Designing a minibinder for an alpha-D-phosphohexomutase domain

The target is an alpha-D-phosphohexomutase alpha/beta/alpha domain-containing protein, possibly just one domain of it, and the binder is a 64-residue miniprotein.

Target sequence: MEKLTCFKAYDIRGKLGEELNDDIAYRIGRAYGEYLKPKTVVLGSDVRLTSESLKLALAKGLQDAGADVIDIGMTGTEEVYFATSHLNADGGIEVTASHNPINYNGMKLIREGSRPISGDSGLHAIQQLAEAENFKPLKLVINSGNGAAGHVVDAIEAQFKARNVPVEFIKIHHQPDGHFPNGIPNPLLPECRSDTASAVREYGADIGIAFDGDFDRCFLFDEH

Starting binder: MILEIDFSKAKEQAVKHLGEDAEYVREQSKKYAKEVKEKFPKLSEKFLYNLFYAILFVKAKLEQ

This is the structural model for those sequences.
Amino acid sequence: MEKLTCFKAYDIRGKLGEELNDDIAYRIGRAYGEYLKPKTVVLGSDVRLTSESLKLALAKGLQDAGADVIDIGMTGTEEVYFATSHLNADGGIEVTASHNPINYNGMKLIREGSRPISGDSGLHAIQQLAEAENFKPLKLVINSGNGAAGHVVDAIEAQFKARNVPVEFIKIHHQPDGHFPNGIPNPLLPECRSDTASAVREYGADIGIAFDGDFDRCFLFDEH
Amino acid sequence: MILEIDFSKAKEQAVKHLGEDAEYVREQSKKYAKEVKEKFPKLSEKFLYNLFYAILFVKAKLEQ
């Protein structure tokens, strides 16, 4: 279990790269959304160059947890607090470094009514969710072989999204095509394996999966 | 490394059991997740369970 040291007693603050980065910001957004179950969340960011990037990653995590994001642009903390209350949003987050050195950034989290989220009022619980390994997205290459599995893969992706399983699908040979422009899919044959294995290496994926044409079997590949 | 998982029988049984009792689908998903975890230890067993559950569940729902 990875410990996230950017979670402090009252807010989030960390050294960029080591303690706080886009991947960690995504996990924070996912955890915030899982904990509060908000319908809408207001986001703002200060003037620092990294604040926009962190805000966008945060937004992606919130959206993957099922929240709608209202991005109010470059703001001070007070504007996020005002907008959250004025728009009756379910929460808000300001990405701001405040007084910290140029190589730091942070986040201030609030809930409905612009009430602060700190320590035991939610921040610790969000930290525990963000530290969970299943909040780190996996990258999957999936080869449907131009067979019937393409529609099933799309439905599987929708199920993962509905369950908030963080995964990126990289789909190859995805469209069903009875002409089989890339060969009849039989992953037992060596000549049918190379496209999937090559894509795992090309995209830096965590695993490759190839389905046969009938969707009765799958074959799992590492990068070799 | 290439690992083959044949879920043809589990797929057929999932159609029969999904509407009233998903226990068979859950049990098969646990079985496949453990099998894959032994060969791919870097993947979480929870992720693998969700993967095989989704495979069996979606096919059963589409075939109803």

The site combines an exposed strand edge, around target Arg217 to Phe221, with a neighbouring hydrophobic surface that includes target Ile156, Phe160, Ile207 and Phe215. The binder's opening strand pairs with that edge, while its third helix lies across the hydrophobic surface. All structures and binding outcomes here are computed, and none has been tested by experiment.

Each trial makes one or more replacements in the binder and is compared with the parent, the best design up to that point. The starting binder is the first parent.

1. Q: Assume K11R and F40M are introduced. Is binding predicted to drop? A: No, it is predicted to stay level, and the parent stays. In the binder's first helix, Arg11 keeps the salt bridge that Lys11 makes with target Asp216 but loses the hydrogen bond to the target Phe215 backbone. In a binder loop, Phe40 touches target Ile207, Leu220, Phe221 and Asp222, whereas Met40 reaches only Leu220. Gains elsewhere, including a salt bridge from binder Lys42 to target Glu223, may offset these losses.

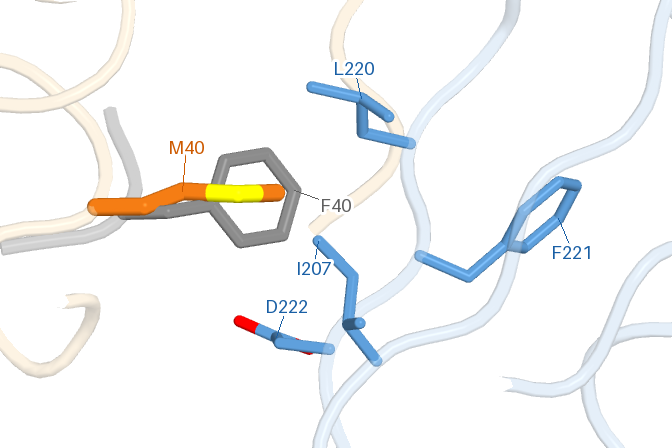
F40M beside target Ile207, Leu220, Phe221 and Asp222, with the old side chain gray, the new one orange and target residues blue. In every panel, a dashed line is a polar contact in that particular model; the text follows the consensus of the predictions, so the two can differ.

2. Q: How is predicted binding affected by K11F? A: It isn't, really, so the parent stays. Phenylalanine can form neither the salt bridge nor the hydrogen bond of binder Lys11, and it makes no lasting contact with the target. Binder Lys59, however, now pairs with target Asp216 and bonds to the target Asp214 backbone. One lysine may be standing in for the other at this acidic loop.

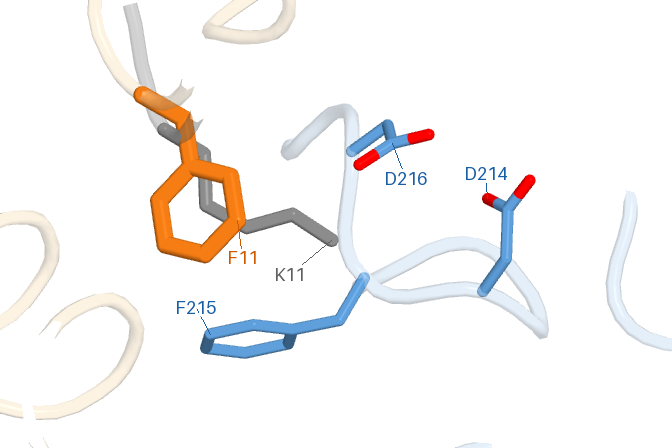
K11F with target Asp214, Phe215 and Asp216.

3. Q: Is the I5M variant predicted to bind more tightly than the parent? A: No, just as tightly, and it is not kept. In the binder's strand, Met5 retains the backbone hydrogen bond and side-chain contact that Ile5 makes with target Cys218, and it also reaches target Leu220. Meanwhile, binder Phe7 loses touch with target Phe211 and Phe215. A flexible hydrophobic side chain seems to fit here without bringing a net gain.

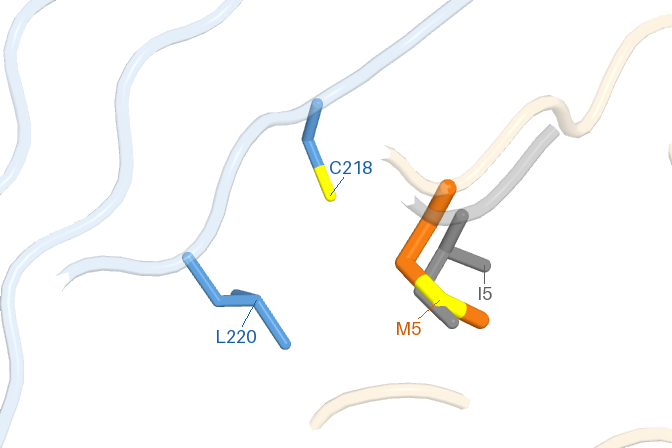
I5M with target Cys218 and Leu220, the old binder overlaid on the new pose.

4. Q: Would E38K be expected to hurt the binder's grip? A: No, predicted binding holds steady, and the parent stays. Position 38 lies in the binder's second helix, and neither glutamate nor lysine engages the target from there. That probably explains why even a charge reversal goes unnoticed.

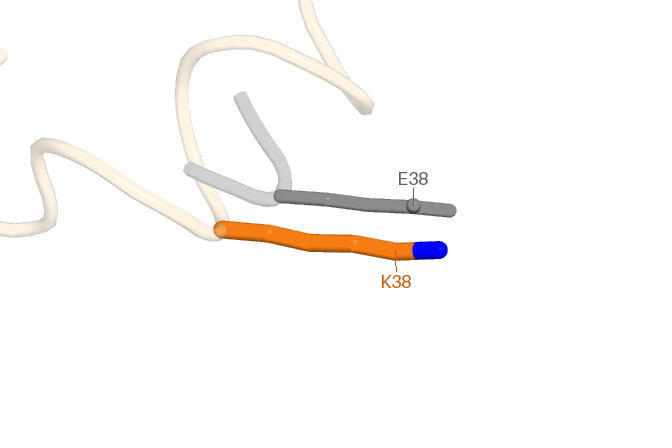
E38K, with no target residue near enough to draw.

5. Q: Good or bad for predicted binding: M1D, S8D and F40A? A: Bad, and the set is dropped. The variant cannot be placed reliably on the target, so only the parent's contacts offer clues. Binder Met1 hydrogen-bonds to target Asp222 and binder Ser8 to target Asp216, so each new aspartate would sit beside a like charge. Alanine at binder position 40 also removes the ring that covers target Ile207 and Leu220. Repulsion, lost packing or both could be responsible.

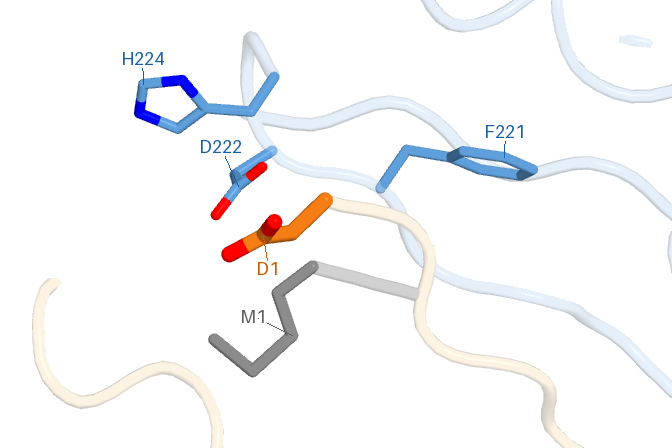
M1D with target Phe221, Asp222 and His224, the variant overlaid on the earlier design's pose.

6. Q: Suppose L43E and A54Y are introduced. Is binding predicted to drop? A: Yes, and the parent stays. The model gives no dependable arrangement for this complex. In the parent, binder loop residue Leu43 rests against target Ile207, and Ala54 in the third helix meets target Ile156 and Phe160. Glutamate would bring a charge to a hydrophobic contact, and tyrosine's rigid ring and hydroxyl may fit poorly, but the two effects cannot be separated.

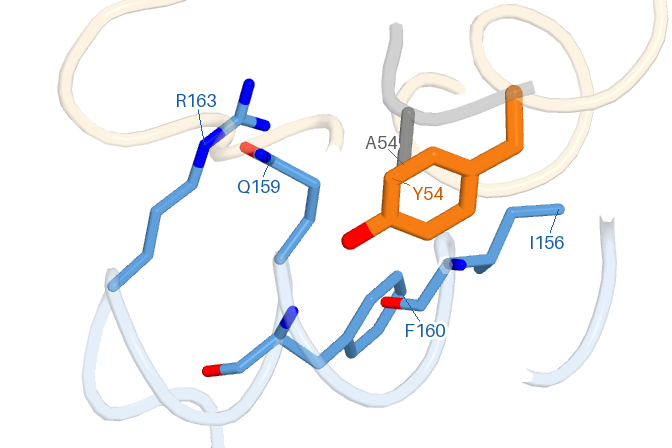
A54Y with target Ile156, Gln159, Phe160 and Arg163, the variant overlaid on the earlier design's pose.

7. Q: How do I5Y, S8H and L51Y affect predicted binding? A: Negatively, so none is kept. The variant's position on the target is uncertain. In the parent, binder Ile5 lies against target Cys218, binder Ser8 against target Asp216, and binder Leu51, in the third helix, against target Phe160 and Ile209. All three replacements add rings, and the tyrosines may crowd the interface or bury unpaired hydroxyls. No single one can be blamed.

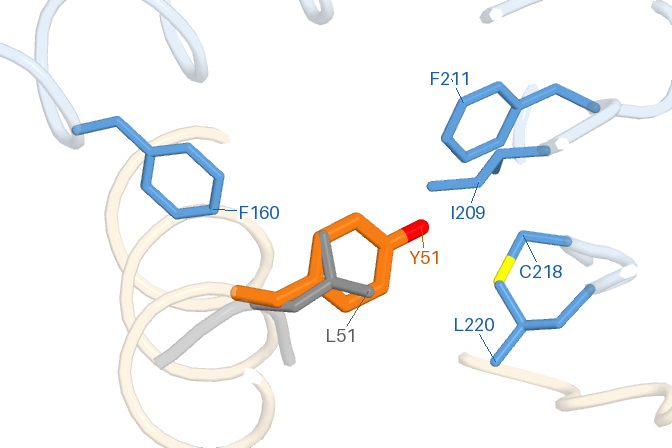
L51Y with target Phe160, Ile209, Phe211, Cys218 and Leu220.

8. Q: Is the variant with D6K, F7Y and S8N predicted to bind more tightly than the parent? A: No, about as tightly, and the parent stays. Where the binder's strand turns into its first helix, Lys6 still touches target Arg217, and Asn8 keeps the backbone bond to target Asp216. Binder Tyr7 preserves most of Phe7's contacts, giving up target Phe211 but adding a hydrogen bond to the target Phe215 backbone. The retained ring and backbone pairing probably account for the tolerance.

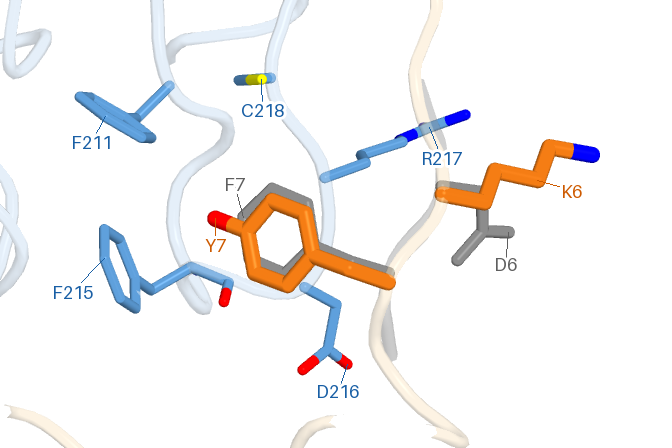
F7Y and D6K with target Phe211, Phe215, Asp216, Arg217 and Cys218.

9. Q: Would F40M alone be expected to hurt the binder's grip? A: No, predicted binding holds steady, and the parent stays. Binder Met40 keeps target Leu220 and Phe221 but lets go of Ile207 and Asp222. As in trial 1, binder Leu3 gains contact with target Leu220, and binder Lys42 pairs with target Glu223. Position 40 apparently does not require an aromatic ring.

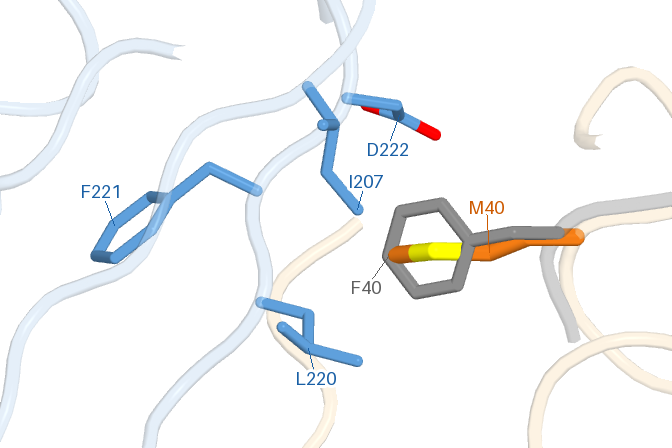
F40M with target Ile207, Leu220, Phe221 and Asp222.

10. Q: Good or bad for predicted binding: F52I? A: Bad, and it is dropped. The modelled complex becomes unreliable. In the parent, Phe52 extends from the binder's third helix to target Cys218. Isoleucine is also hydrophobic, but it is shorter and branches next to the backbone, so it may leave a gap or unsettle the binder's own core. Shape seems to matter here as well as hydrophobicity.

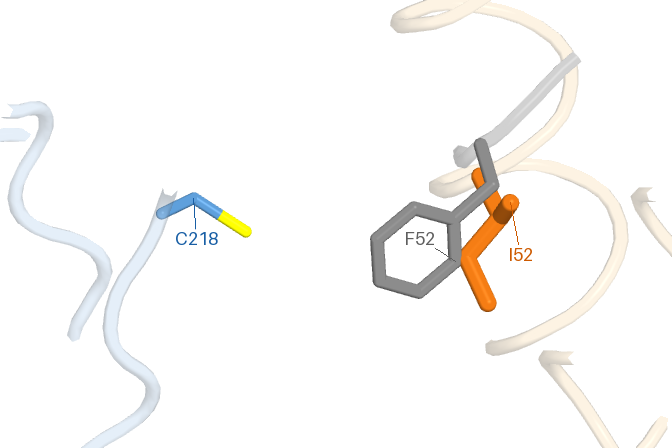
F52I with target Cys218.

11. Q: Assume S8K and K30R are introduced. Is binding predicted to drop? A: No, it is predicted to rise, and this variant becomes the parent. Binder Lys8 makes the same backbone bond and contact with target Asp216 as Ser8, while position 30, in the binder's second helix, stays off the target. A positive charge near the acidic loop might help, but no new salt bridge appears. The contacts do not explain the gain or show which replacement supplies it.

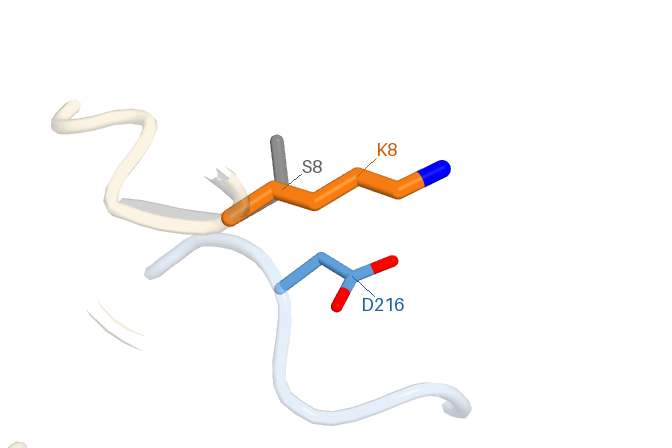
S8K with target Asp216.

12. Q: How is predicted binding affected by L3R? A: Very negatively, so the parent stays. No trustworthy bound structure emerges. In the parent, binder Leu3 forms a backbone hydrogen bond with target Leu220, within the strand pairing. Arginine could in principle make that bond too, so the likelier problem is its long, charged side chain in hydrophobic surroundings.

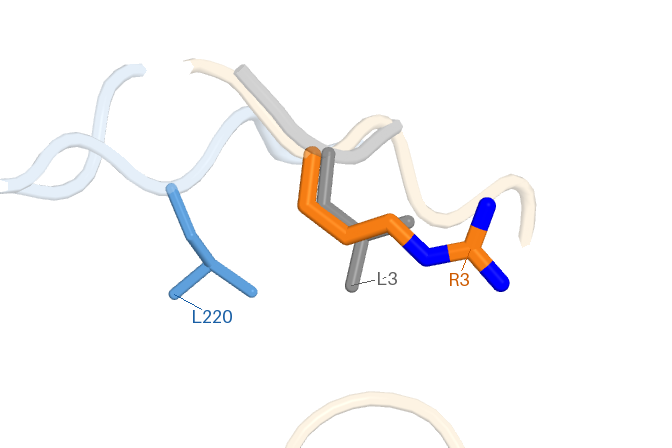
L3R with target Leu220.

13. Q: Is the variant with I2L, D6E and L43I predicted to bind more tightly than the parent? A: No, just as tightly, and it is not kept. Binder Leu2 meets target Arg193, Phe219 and Phe221, as Ile2 does. Binder Glu6 lies against target Arg217, which Asp6 only grazes in this parent, and binder Ile43 adds target Leu138 to the existing Ile207 contact. Each replacement preserves the side chain's chemistry, which probably explains why so little changes.

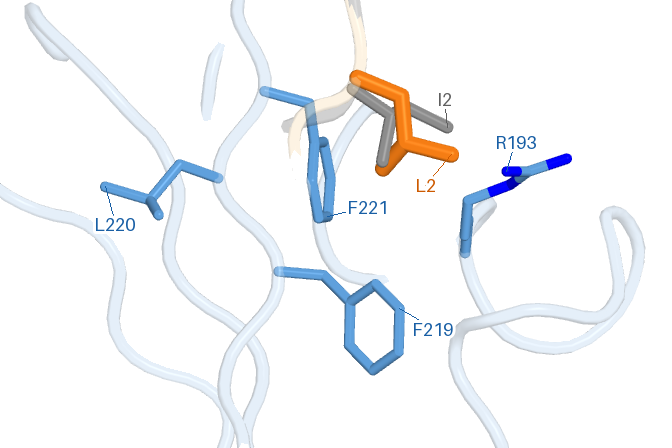
I2L with target Arg193, Phe219, Leu220 and Phe221.

14. Q: Would E4A, F40I and L62Q be expected to hurt the binder's grip? A: No, predicted binding holds steady, and the parent stays. In the binder's strand, Ala4 gives up the Glu4 salt bridge to target Arg217 but still touches target Phe219. Binder Ile40 retains target Ile207 and Leu220, while Gln62, at the end of the third helix, only brushes target Val152, which Leu62 rests against. Binder Met1 trades its bonds to target Asp222 for contact with target Phe219 and Phe221. The salt bridge appears dispensable, at least in this combination.

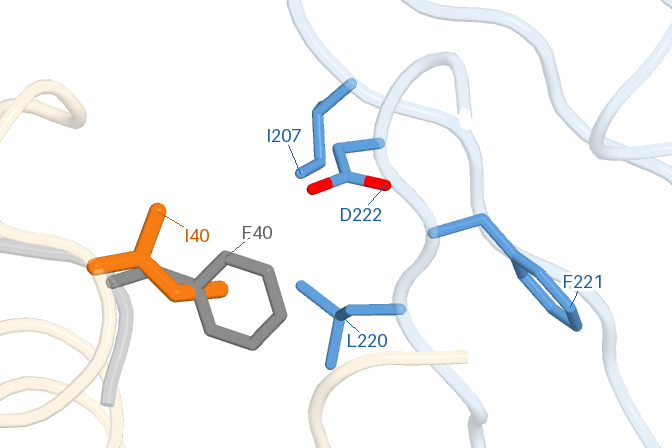
F40I with target Ile207, Leu220, Phe221 and Asp222.

15. Q: Good or bad for predicted binding: M1F and I5Y? A: Very bad, and both are dropped. The binder finds no convincing placement. In the parent, binder Met1 and Ile5 make backbone bonds to target Asp222 and Cys218, respectively, and bulky rings may disturb that pairing. I5Y also appears in trial 7, which makes it a suspect, but it is never tested alone.

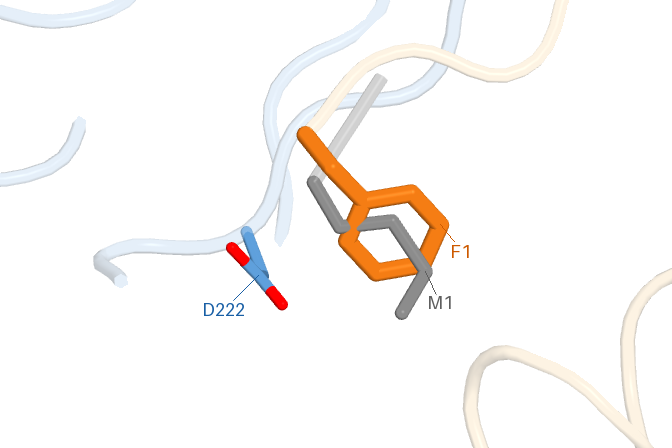
M1F with target Asp222, the variant overlaid on the earlier design's pose.

16. Q: Suppose A54L, K59G and L62F are introduced. Is binding predicted to drop? A: No, it is predicted to rise, and all three pass into the new parent. Along the binder's third helix, Leu54 keeps the contacts of Ala54 with target Ile156 and Phe160 and adds Gln159. Binder Phe62 extends beyond target Val152 to His151 and Ala155, while Gly59 nearly loses the contact that Lys59 makes with target Phe215. Binder Val58 also gains target Val152. Fuller hydrophobic coverage of the target helix is a plausible cause, though no replacement can be credited alone.

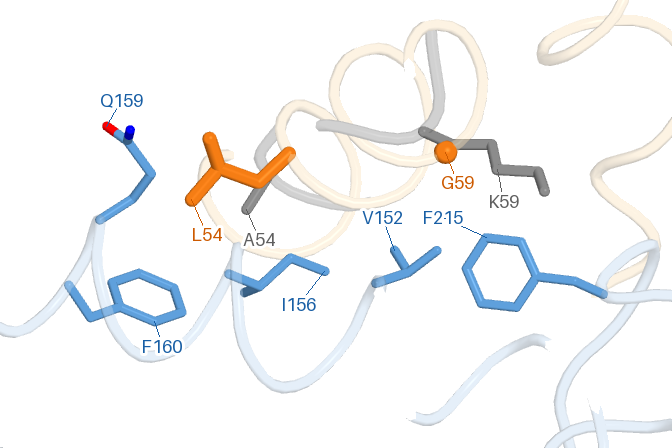
A54L and K59G with target Val152, Ile156, Gln159, Phe160 and Phe215.

17. Q: How is predicted binding affected by F57K? A: Positively, and this variant becomes the parent. Neither Phe57 in the parent nor Lys57 holds a contact with the target from the binder's third helix. Elsewhere, binder Asp6 meets target Arg217, and binder Lys46 touches target Glu133 but also approaches the like-charged target Arg27. Lysine may suit an exposed helical position better than phenylalanine, but the contacts give no clear explanation.

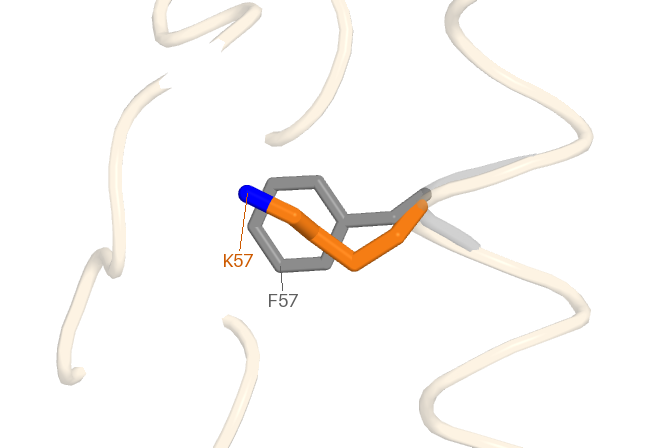
F57K, the old binder overlaid on the new pose, with no target residue near enough to draw.

18. Q: Is the variant with H17Y and A22L predicted to bind more tightly than the parent? A: No, about as tightly, so the parent stays. Both positions lie in binder loop regions and remain out of contact with the target before and after. The added bulk presumably has nothing to act on at the interface.

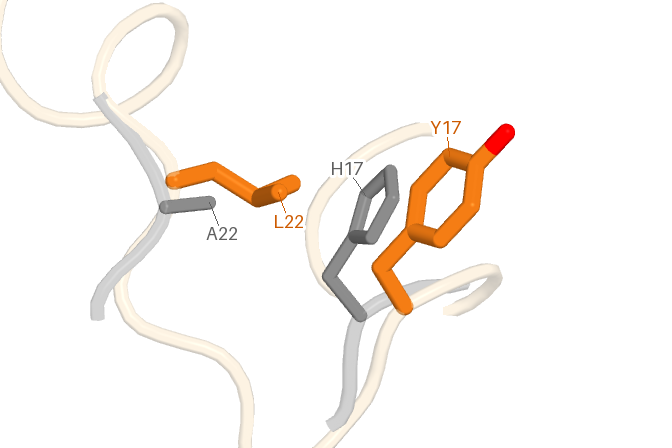
H17Y and A22L, with no target residue near enough to draw.

The best design overall comes from trial 17 and carries S8K, K30R, A54L, F57K, K59G and L62F. Its interface is modelled with confidence, and its predicted binding is far better than that of the starting binder.

Final binder: MILEIDFKKAKEQAVKHLGEDAEYVREQSRKYAKEVKEKFPKLSEKFLYNLFYLILKVGAKFEQ

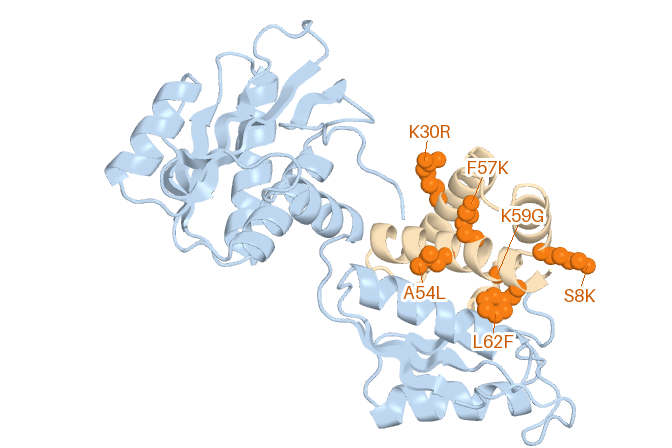
The whole final complex, with the target pale blue, the binder pale orange and side chains that differ from the start as orange spheres.

For this target, the predictions favor a binder that pairs with the exposed strand edge. The backbones of binder residues 1, 3, 5, 7 and 8 bond to target Asp222, Leu220, Cys218 and Asp216. Along this stretch, the favored side chains are isoleucine or leucine at position 2, leucine at 3, isoleucine or methionine at 5, and an aromatic ring at 7. Lysines at binder positions 8 and 11 sit beside the target's acidic loop, although position 11 tolerates change.

The predictions also favor broad hydrophobic cover. In the third helix, binder Phe47, Leu51, Leu54, Ile55, Val58 and Phe62 span the target surface from Leu138 and Phe160 to Val152, and Phe52 reaches target Cys218. Binder loop positions 40 and 43 accept more than one sizeable hydrophobic side chain, while position 57, off the target, does better with lysine than phenylalanine.

The clearest replacements to avoid are arginine at binder position 3 and isoleucine at 52, each of which lowers predicted binding on its own. Tyrosine at 5, 51 or 54, phenylalanine at 1, histidine at 8, alanine at 40, and acidic residues at 1, 8 or 43 also call for caution, though the evidence against them comes only from combined replacements.